The starting design was an antibody Fv of 235 residues, set against a protein adenylyltransferase (possibly a single domain of it), and it did not settle into any well-defined position on that target. All the structures and binding effects below are predictions, obtained by evaluating computer-built interfaces, and none was measured.

Target sequence: MPGLRHLLQEKREDILRIASRYGAGNVRVFGSVQRGEDTEGSDVDLLVDFEQGRSLLDQVGLIQDLEDLLGCRVDVITEAGLHWYIRDRVRKEAKAL

Starting design: VH: QVQLQQSGAELAKPGASVNLSCKASGYTSPLLRFHWVKQRPGQGLEWIGYIFLYSGFTSYNQQFKDKATLTADKSSSTAYMQLSRLTYEDSSVYYCARSVYTISGDYYGMDVWGTGTTVTVSS VL: DVLMTQIPLSLPVSLGDQASISCRSSQNLLDSYRYNRLEWYLQKPGQSPKLLIYKASNRASGVPDRFSGSGSGTDFTLKISRVEAEDLGVYYCFQILKLPRTFGSGTKLEIK

Predicted structure:
Amino acid sequence: MPGLRHLLQEKREDILRIASRYGAGNVRVFGSVQRGEDTEGSDVDLLVDFEQGRSLLDQVGLIQDLEDLLGCRVDVITEAGLHWYIRDRVRKEAKAL
Amino acid sequence: QVQLQQSGAELAKPGASVNLSCKASGYTSPLLRFHWVKQRPGQGLEWIGYIFLYSGFTSYNQQFKDKATLTADKSSSTAYMQLSRLTYEDSSVYYCARSVYTISGDYYGMDVWGTGTTVTVSS
Amino acid sequence: DVLMTQIPLSLPVSLGDQASISCRSSQNLLDSYRYNRLEWYLQKPGQSPKLLIYKASNRASGVPDRFSGSGSGTDFTLKISRVEAEDLGVYYCFQILKLPRTFGSGTKLEIK
């Protein structure tokens, strides 16, 4: 079974288009998918920047539309939303989609 | 209680366009998606696409990408579908249906359907 | 696109019979939350489709318990334990794991 990294590259334009609809940019991948350690059931972890004035509904809607697109669990978070303990590690690890 | 009210029957000539509407009533949710489904006489169901009411995001079945255009009006909870460059193959009943995800990501399918709008393409 | 194959295309029954309808998908429909993204719809003559089953096995509100869904991955079954006249019509499976979402070809449940 191809890894989630290949799926993200195949769907890259769709992912960015969906993100844009929710005011989300600078889309980066982190977590097990970025490290090549993903397994069946792994989440797709995305780090994004939201435009000013966006709300929780934008984040929830983005997650839900990406889950519909990719057929797997998706987590979308901002740098400010990262737990302080892991923030620097995630920032260094995350790579642009 | 919860209803989807579809616009009335359309009669059009080949090459024309028609606009269909679907209004949700008795229901409020920011996470509402409207689906459109085609059914030719005596045939099965074909998923056309959906529009997410909150964001305006659309996804189309590739077969309908150049045929259907989905829009929505958040303030009236109304979805619209324009069918363009009509041919005899577009003569069908067109259903709208809604689905809702909860904020926690749970979902329950297309649980409310409109009664359909008949489009007839005739010379 | 995910291809959804239904068997049989027509299922003649007598009232009171058990009925069984099969749906096979070209791709695994189990999502990362371990839910099968498979739904069943019934369209009675002259009516809009109605949701019967979601997540492969959960009955929608108001659906009698004589309807049951089962299966996982690529193979799914809808069973009706005792067919009633109101159950006649066309049954469709529908996958929602991938875009575009796709219906099966339908199974017509009809009287012998």

Numbering runs sequentially along each chain and follows no antibody numbering scheme. At each step, a script made one or more substitutions in the parent sequence, meaning the best design up to that point.

The first step, heavy-chain F52R/G56D, decreased predicted affinity. Both positions lay in CDR-H2, where an aromatic ring gave way to a positive charge and a flexible glycine to a negative one. Neither design had a reliable binding pose, so the loss could not be traced to a contact or to either substitution alone.

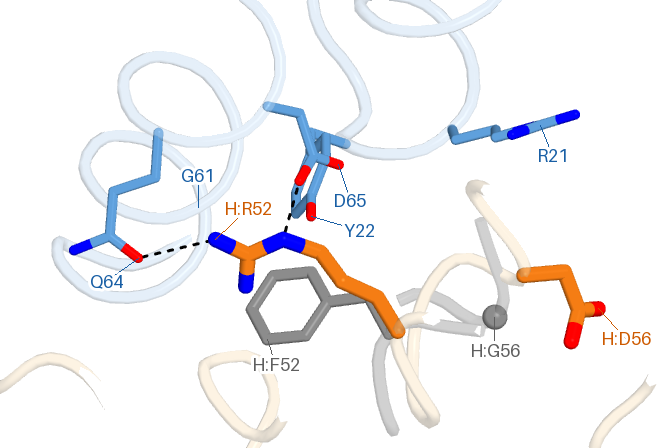
Heavy-chain F52R/G56D is shown with target Arg21, Tyr22, Gly61, Gln64 and Asp65, with old side chains in gray, new ones in orange and target residues in blue. The close-ups each come from a single predicted structure, whose polar contacts are dashed; only those that persist from model to model count as bonds in the text.

Heavy-chain L31M, in CDR-H1, lowered predicted affinity. Methionine kept the position hydrophobic while replacing a branched side chain with a longer, more flexible one. The placement of the antibody remained uncertain, leaving no structural explanation.

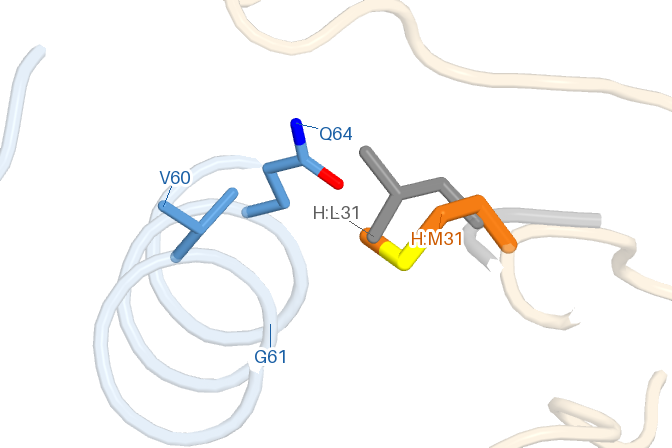
Heavy-chain L31M is shown with target Val60, Gly61 and Gln64.

With heavy-chain F52Y, predicted affinity fell. This substitution added only a hydroxyl to the ring, but without a dependable pose there was no telling what that group encountered.

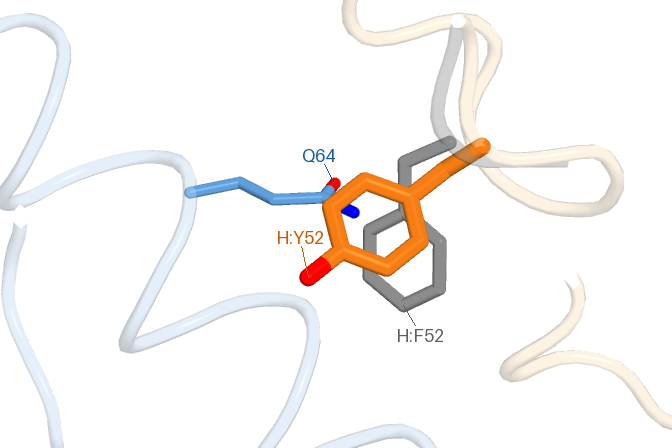
Heavy-chain F52Y is shown with target Gln64, with the old binder laid onto the new pose.

Pairing heavy-chain F52E with light-chain L99M decreased predicted affinity. The pair put an acid in place of the CDR-H2 ring and a more flexible hydrophobic residue in CDR-L3. The complex was still poorly defined, and the two effects could not be separated.

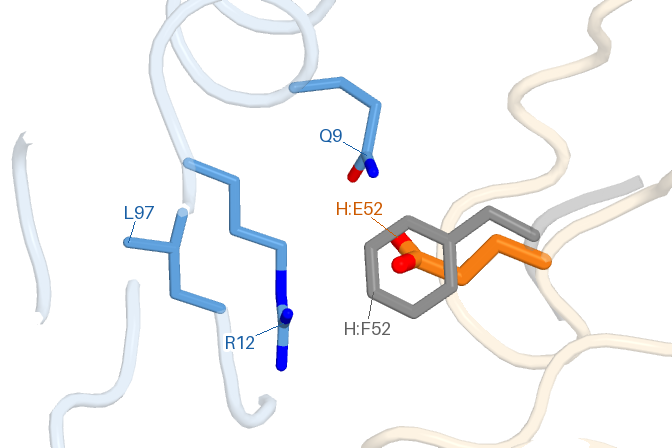
Heavy-chain F52E is shown with target Gln9, Arg12 and Leu97, with the old binder laid onto the new pose.

Heavy-chain Y54L increased predicted affinity. The design with tyrosine had no settled pose, whereas the new leucine in CDR-H2 rested against target Tyr22 and Leu57. Those residues came from two helices and together offered a largely nonpolar surface, which probably suited a compact aliphatic side chain better than a long ring with a polar tip. Y54L was carried forward into the parent sequence.

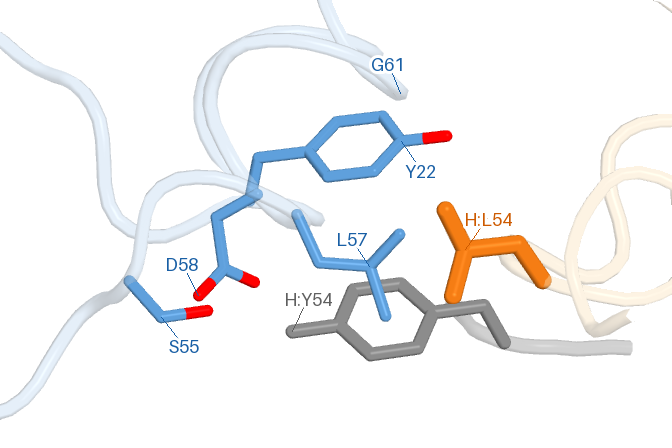
Heavy-chain Y54L is shown with target Tyr22, Ser55, Leu57, Asp58 and Gly61.

Light-chain D31F brought a large increase in predicted affinity. The aspartate in CDR-L1 had made no consistent contact with the target. Phenylalanine lay against target Glu67, Gly71, Cys72 and Arg73, where a helix ended and ran into a loop. A flat ring can cover the backbone exposed at a glycine and the nonpolar stretches of charged side chains, which likely explained much of the gain. Removing a negative charge near target Glu67 may also have helped.

The heavy chain adjusted too. Its Arg33 gained a hydrogen bond to target Gln64 and a salt bridge with Asp65, and the backbone of its Ser55 bonded to target Arg21. In exchange, heavy-chain Phe57 left target Arg21, and hydrogen bonds were lost from heavy-chain Tyr101 to target Asp68 and from light-chain Tyr33 to target Glu67. D31F joined the parent sequence.

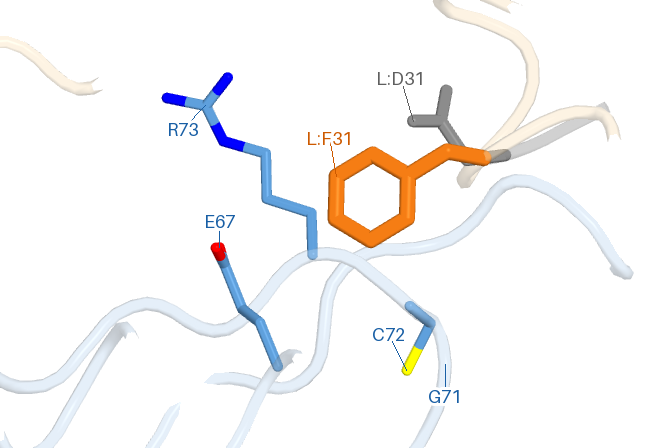
Light-chain D31F is shown with target Glu67, Gly71, Cys72 and Arg73.

Predicted affinity decreased with heavy-chain Y101F, in CDR-H3. Both rings packed against target Gln64, so the direct contact survived the removal of the hydroxyl. Nearby, however, heavy-chain Thr102 lost its backbone hydrogen bond to Gln64, and heavy-chain Arg33 shifted its hydrogen bond to that residue's backbone. New packing by heavy-chain Tyr50 on target Asp68 and heavy-chain Ile103 on target Leu56 apparently did not compensate for the disturbance.

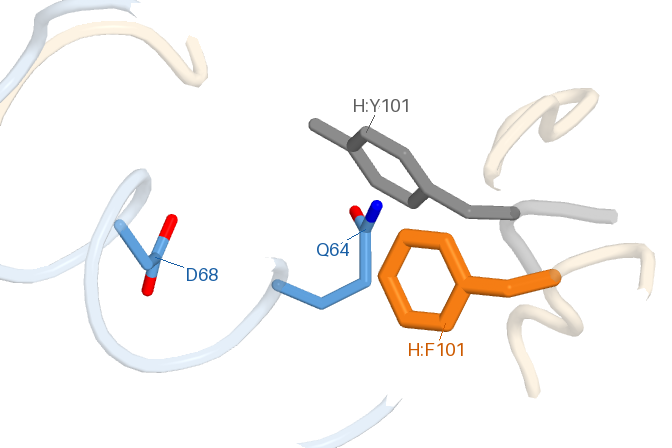
Heavy-chain Y101F is shown with target Gln64 and Asp68.

Heavy-chain S55Y left predicted affinity essentially unchanged. The CDR-H2 serine had touched target Tyr22 and hydrogen-bonded to Tyr22 and Asp65, while its backbone bonded to Arg21. Tyrosine gave up those bonds but still packed on Tyr22 and reached target Asp58, bonding to both its side chain and its backbone. Heavy-chain Phe52 and Phe57 gained packing on Tyr22, while heavy-chain Leu54 lost it and heavy-chain Arg33 lost its salt bridge with target Asp68. This looked like an even trade, and the parent sequence kept serine.

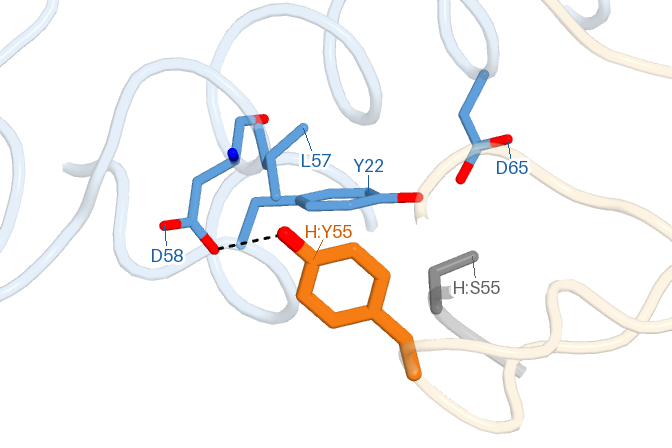
Heavy-chain S55Y is shown with target Tyr22, Leu57, Asp58 and Asp65.

Light-chain R34D caused a large decrease in predicted affinity. The CDR-L1 arginine had formed a salt bridge with target Asp43 and packed against target Arg73, despite their like charges. The shorter aspartate kept no stable contact. Reaching Asp43 with a positive charge seemed to be worth more than any relief from repulsion by Arg73.

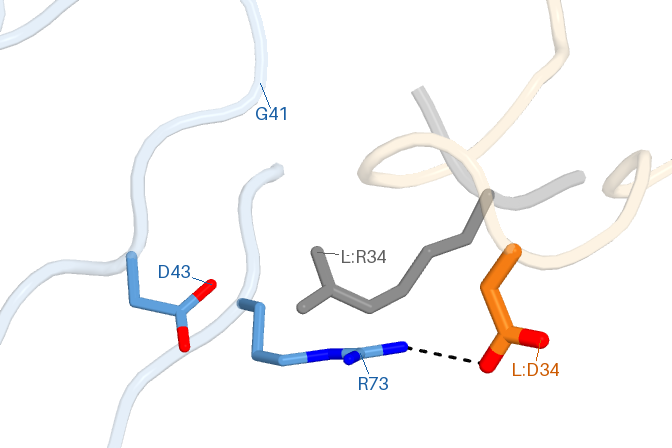
Light-chain R34D is shown with target Gly41, Asp43 and Arg73.

Heavy-chain Y101F together with light-chain I96S raised predicted affinity. Phe101 packed on target Gln64 as the tyrosine had, and now also bonded to it through its backbone. Heavy-chain Arg33 and Tyr50 gained packing on target Asp68, and heavy-chain Phe57 returned to target Arg21. Arg33 lost its salt bridge with target Asp65, and heavy-chain Ser55 lost its hydrogen bond to target Tyr22.

Neither isoleucine nor serine at light-chain position 96, in CDR-L3, made lasting contact with the target. Yet Y101F alone had lowered predicted affinity in the same parent sequence, so I96S made the difference in this background, perhaps by changing how the loops settled against each other. It was never tried alone, so it may have depended on Phe101. Both substitutions were carried forward.

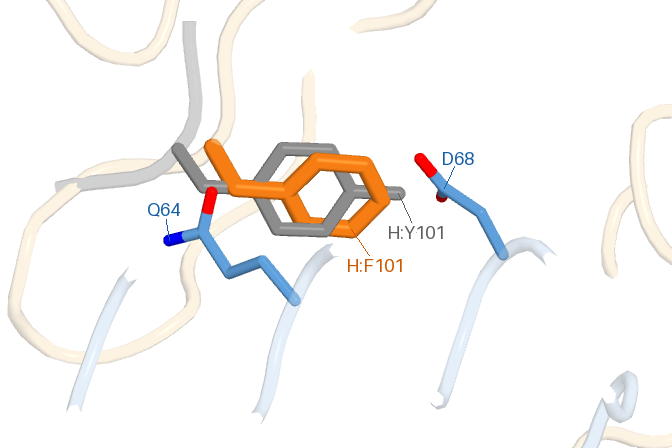
Heavy-chain Y101F is shown with target Gln64 and Asp68.

Predicted affinity dropped sharply with heavy-chain S55I. Isoleucine kept the backbone bond to target Arg21 and packed on Ile18, Arg21 and Tyr22, but it could not reproduce the serine's hydrogen bond to target Asp65. Heavy-chain Leu31 also came away from target Leu57 and Val60, and heavy-chain Arg33 lost its bond to target Gln64, although it regained the Asp65 salt bridge. Size alone was an unlikely cause, since tyrosine had been tolerated. More plausibly, the position benefited from a hydroxyl that could reach a target acid, or it poorly accommodated branching close to the backbone.

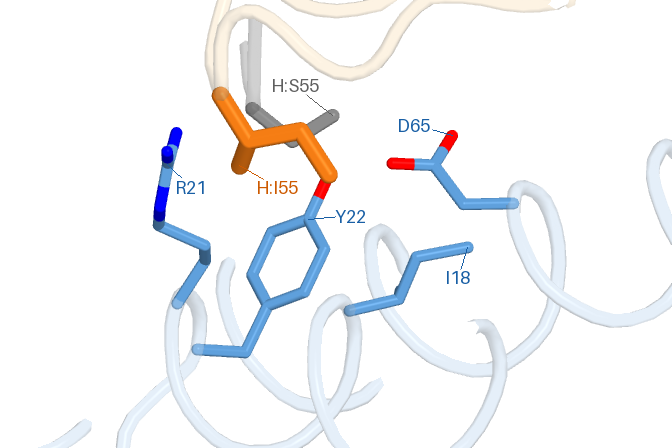
Heavy-chain S55I is shown with target Ile18, Arg21, Tyr22 and Asp65.

Heavy-chain R33K, in CDR-H1, reduced predicted affinity. Arginine had hydrogen-bonded to target Gln64 while packing against Asp68 and forming a salt bridge with it. Lysine retained only the salt bridge. The backbone bonds from heavy-chain Phe101 and Thr102 to Gln64 disappeared as well, as did the packing of heavy-chain Phe57 on target Arg21, though heavy-chain Ser55 recovered its bond to target Tyr22. Charge alone appeared insufficient, probably because arginine's broad guanidinium group could engage adjacent helical turns at once.

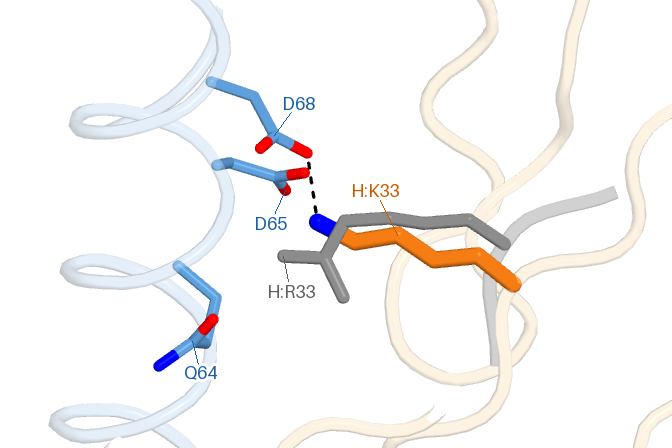
Heavy-chain R33K is shown with target Gln64, Asp65 and Asp68.

Combining heavy-chain I103L with light-chain F31Q produced a steep decrease in predicted affinity. In CDR-H3, leucine packed on target Val60, which isoleucine had only grazed. In CDR-L1, glutamine touched only target Cys72, giving up the ring's contacts with Glu67, Gly71 and Arg73. Light-chain Ser32 gained contact with target Gly41, but heavy-chain Leu31, Arg33 and Phe57 lost packing on target Val60, Asp68 and Arg21, respectively. Losing the ring was the likelier cause given the earlier D31F result, although neither substitution was tried alone.

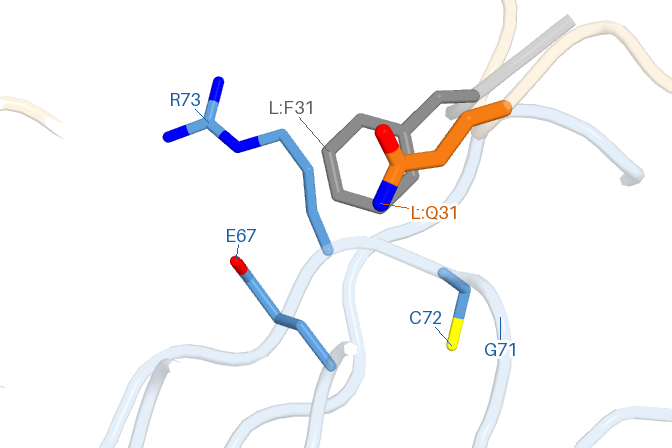
Light-chain F31Q is shown with target Glu67, Gly71, Cys72 and Arg73.

Heavy-chain F52L/G56S decreased predicted affinity. Phe52 had lain across target Gly61, Gln64 and Asp65, while the smaller leucine reached only Asp65. Position 56 merely brushed target Arg21 as either glycine or serine. Heavy-chain Arg33 traded its Gln64 bond and Asp68 packing for a salt bridge with target Asp65. Reduced coverage of the helix was a reasonable explanation, but replacing glycine could also have constrained the loop.

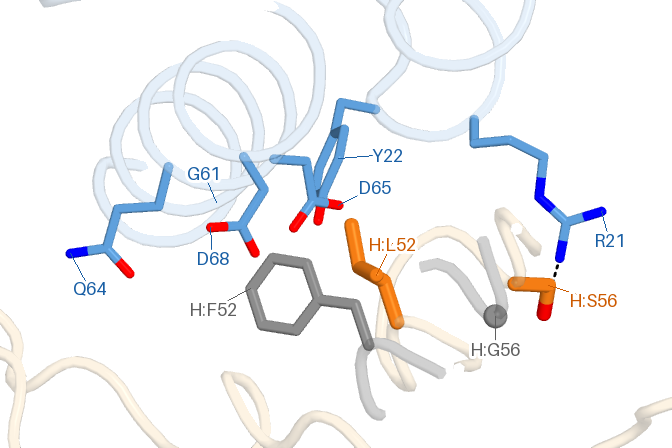
Heavy-chain F52L/G56S is shown with target Arg21, Tyr22, Gly61, Gln64, Asp65 and Asp68.

A large decrease in predicted affinity followed heavy-chain F52R/L54I. Arginine hydrogen-bonded to target Tyr22 and Gln64 and formed a salt bridge with Asp65, but lost the ring's packing on Gly61 and Gln64. Isoleucine touched target Tyr22 and Leu57 just as leucine had. Meanwhile, heavy-chain Arg33 and Phe101 lost their hydrogen bonds to Gln64. The new polar contacts may have displaced better ones without repaying the cost of burying a charge, although a penalty from L54I could not be excluded.

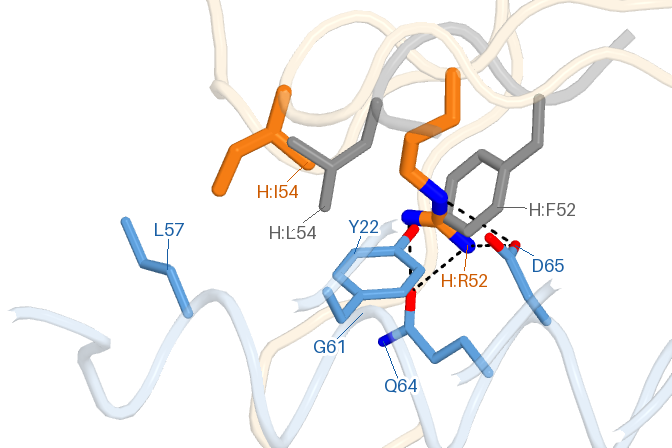
Heavy-chain F52R/L54I is shown with target Tyr22, Leu57, Gly61, Gln64 and Asp65.

The best design overall carried heavy-chain Y54L/Y101F and light-chain D31F/I96S. Its predicted affinity was far higher than that of the starting design, and its interface was modelled with confidence.

Final design: VH: QVQLQQSGAELAKPGASVNLSCKASGYTSPLLRFHWVKQRPGQGLEWIGYIFLLSGFTSYNQQFKDKATLTADKSSSTAYMQLSRLTYEDSSVYYCARSVFTISGDYYGMDVWGTGTTVTVSS VL: DVLMTQIPLSLPVSLGDQASISCRSSQNLLFSYRYNRLEWYLQKPGQSPKLLIYKASNRASGVPDRFSGSGSGTDFTLKISRVEAEDLGVYYCFQSLKLPRTFGSGTKLEIK

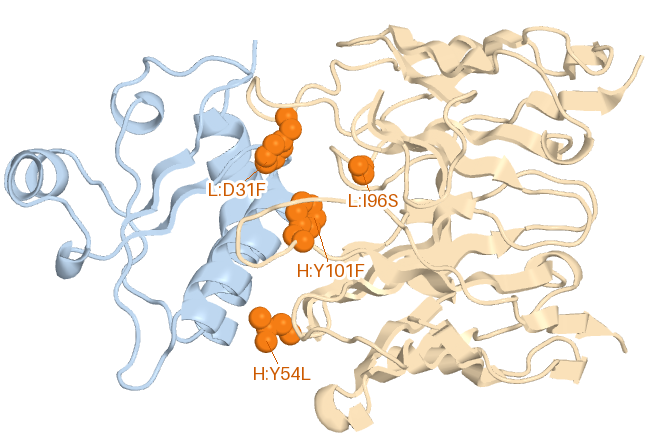
The whole final complex is shown with the target in pale blue, the binder in pale orange and the side chains that differ from the start as orange spheres.

For this target, the predictions favored covering the helix from Leu57 to Asp68 with nonpolar side chains and well-placed polar groups. On the heavy chain, that meant leucine at 54 against target Tyr22 and Leu57, phenylalanine at 52 over Gly61, Gln64 and Asp65, and arginine at 33 linking Gln64 and Asp68. Heavy-chain Pro30, Leu31 and Phe57 extended the packing, Tyr50 bonded to target Asp68, and the backbone of Phe101 and Thr102 bonded to target Gln64. Position 55 did best with a hydroxyl-bearing serine or tyrosine.

On the light chain, the predictions favored an aromatic ring at 31 over target Glu67, Gly71, Cys72 and Arg73, and arginine at 34 facing target Asp43. Light-chain Ser32 and Tyr33 held the target loop around Thr39 and Gly41, and light-chain Arg101 added a salt bridge to target Asp68.

The predictions argued against an acid at light-chain 34, the polar residues tried at light-chain 31, lysine at heavy-chain 33 and isoleucine at heavy-chain 55. Every design that replaced heavy-chain Phe52 fared worse, though most carried a second substitution, and heavy-chain Phe101 was favored only alongside light-chain Ser96. Above all, extra local contacts tended not to raise predicted affinity when they came at the expense of the hydrogen bonds around target Gln64.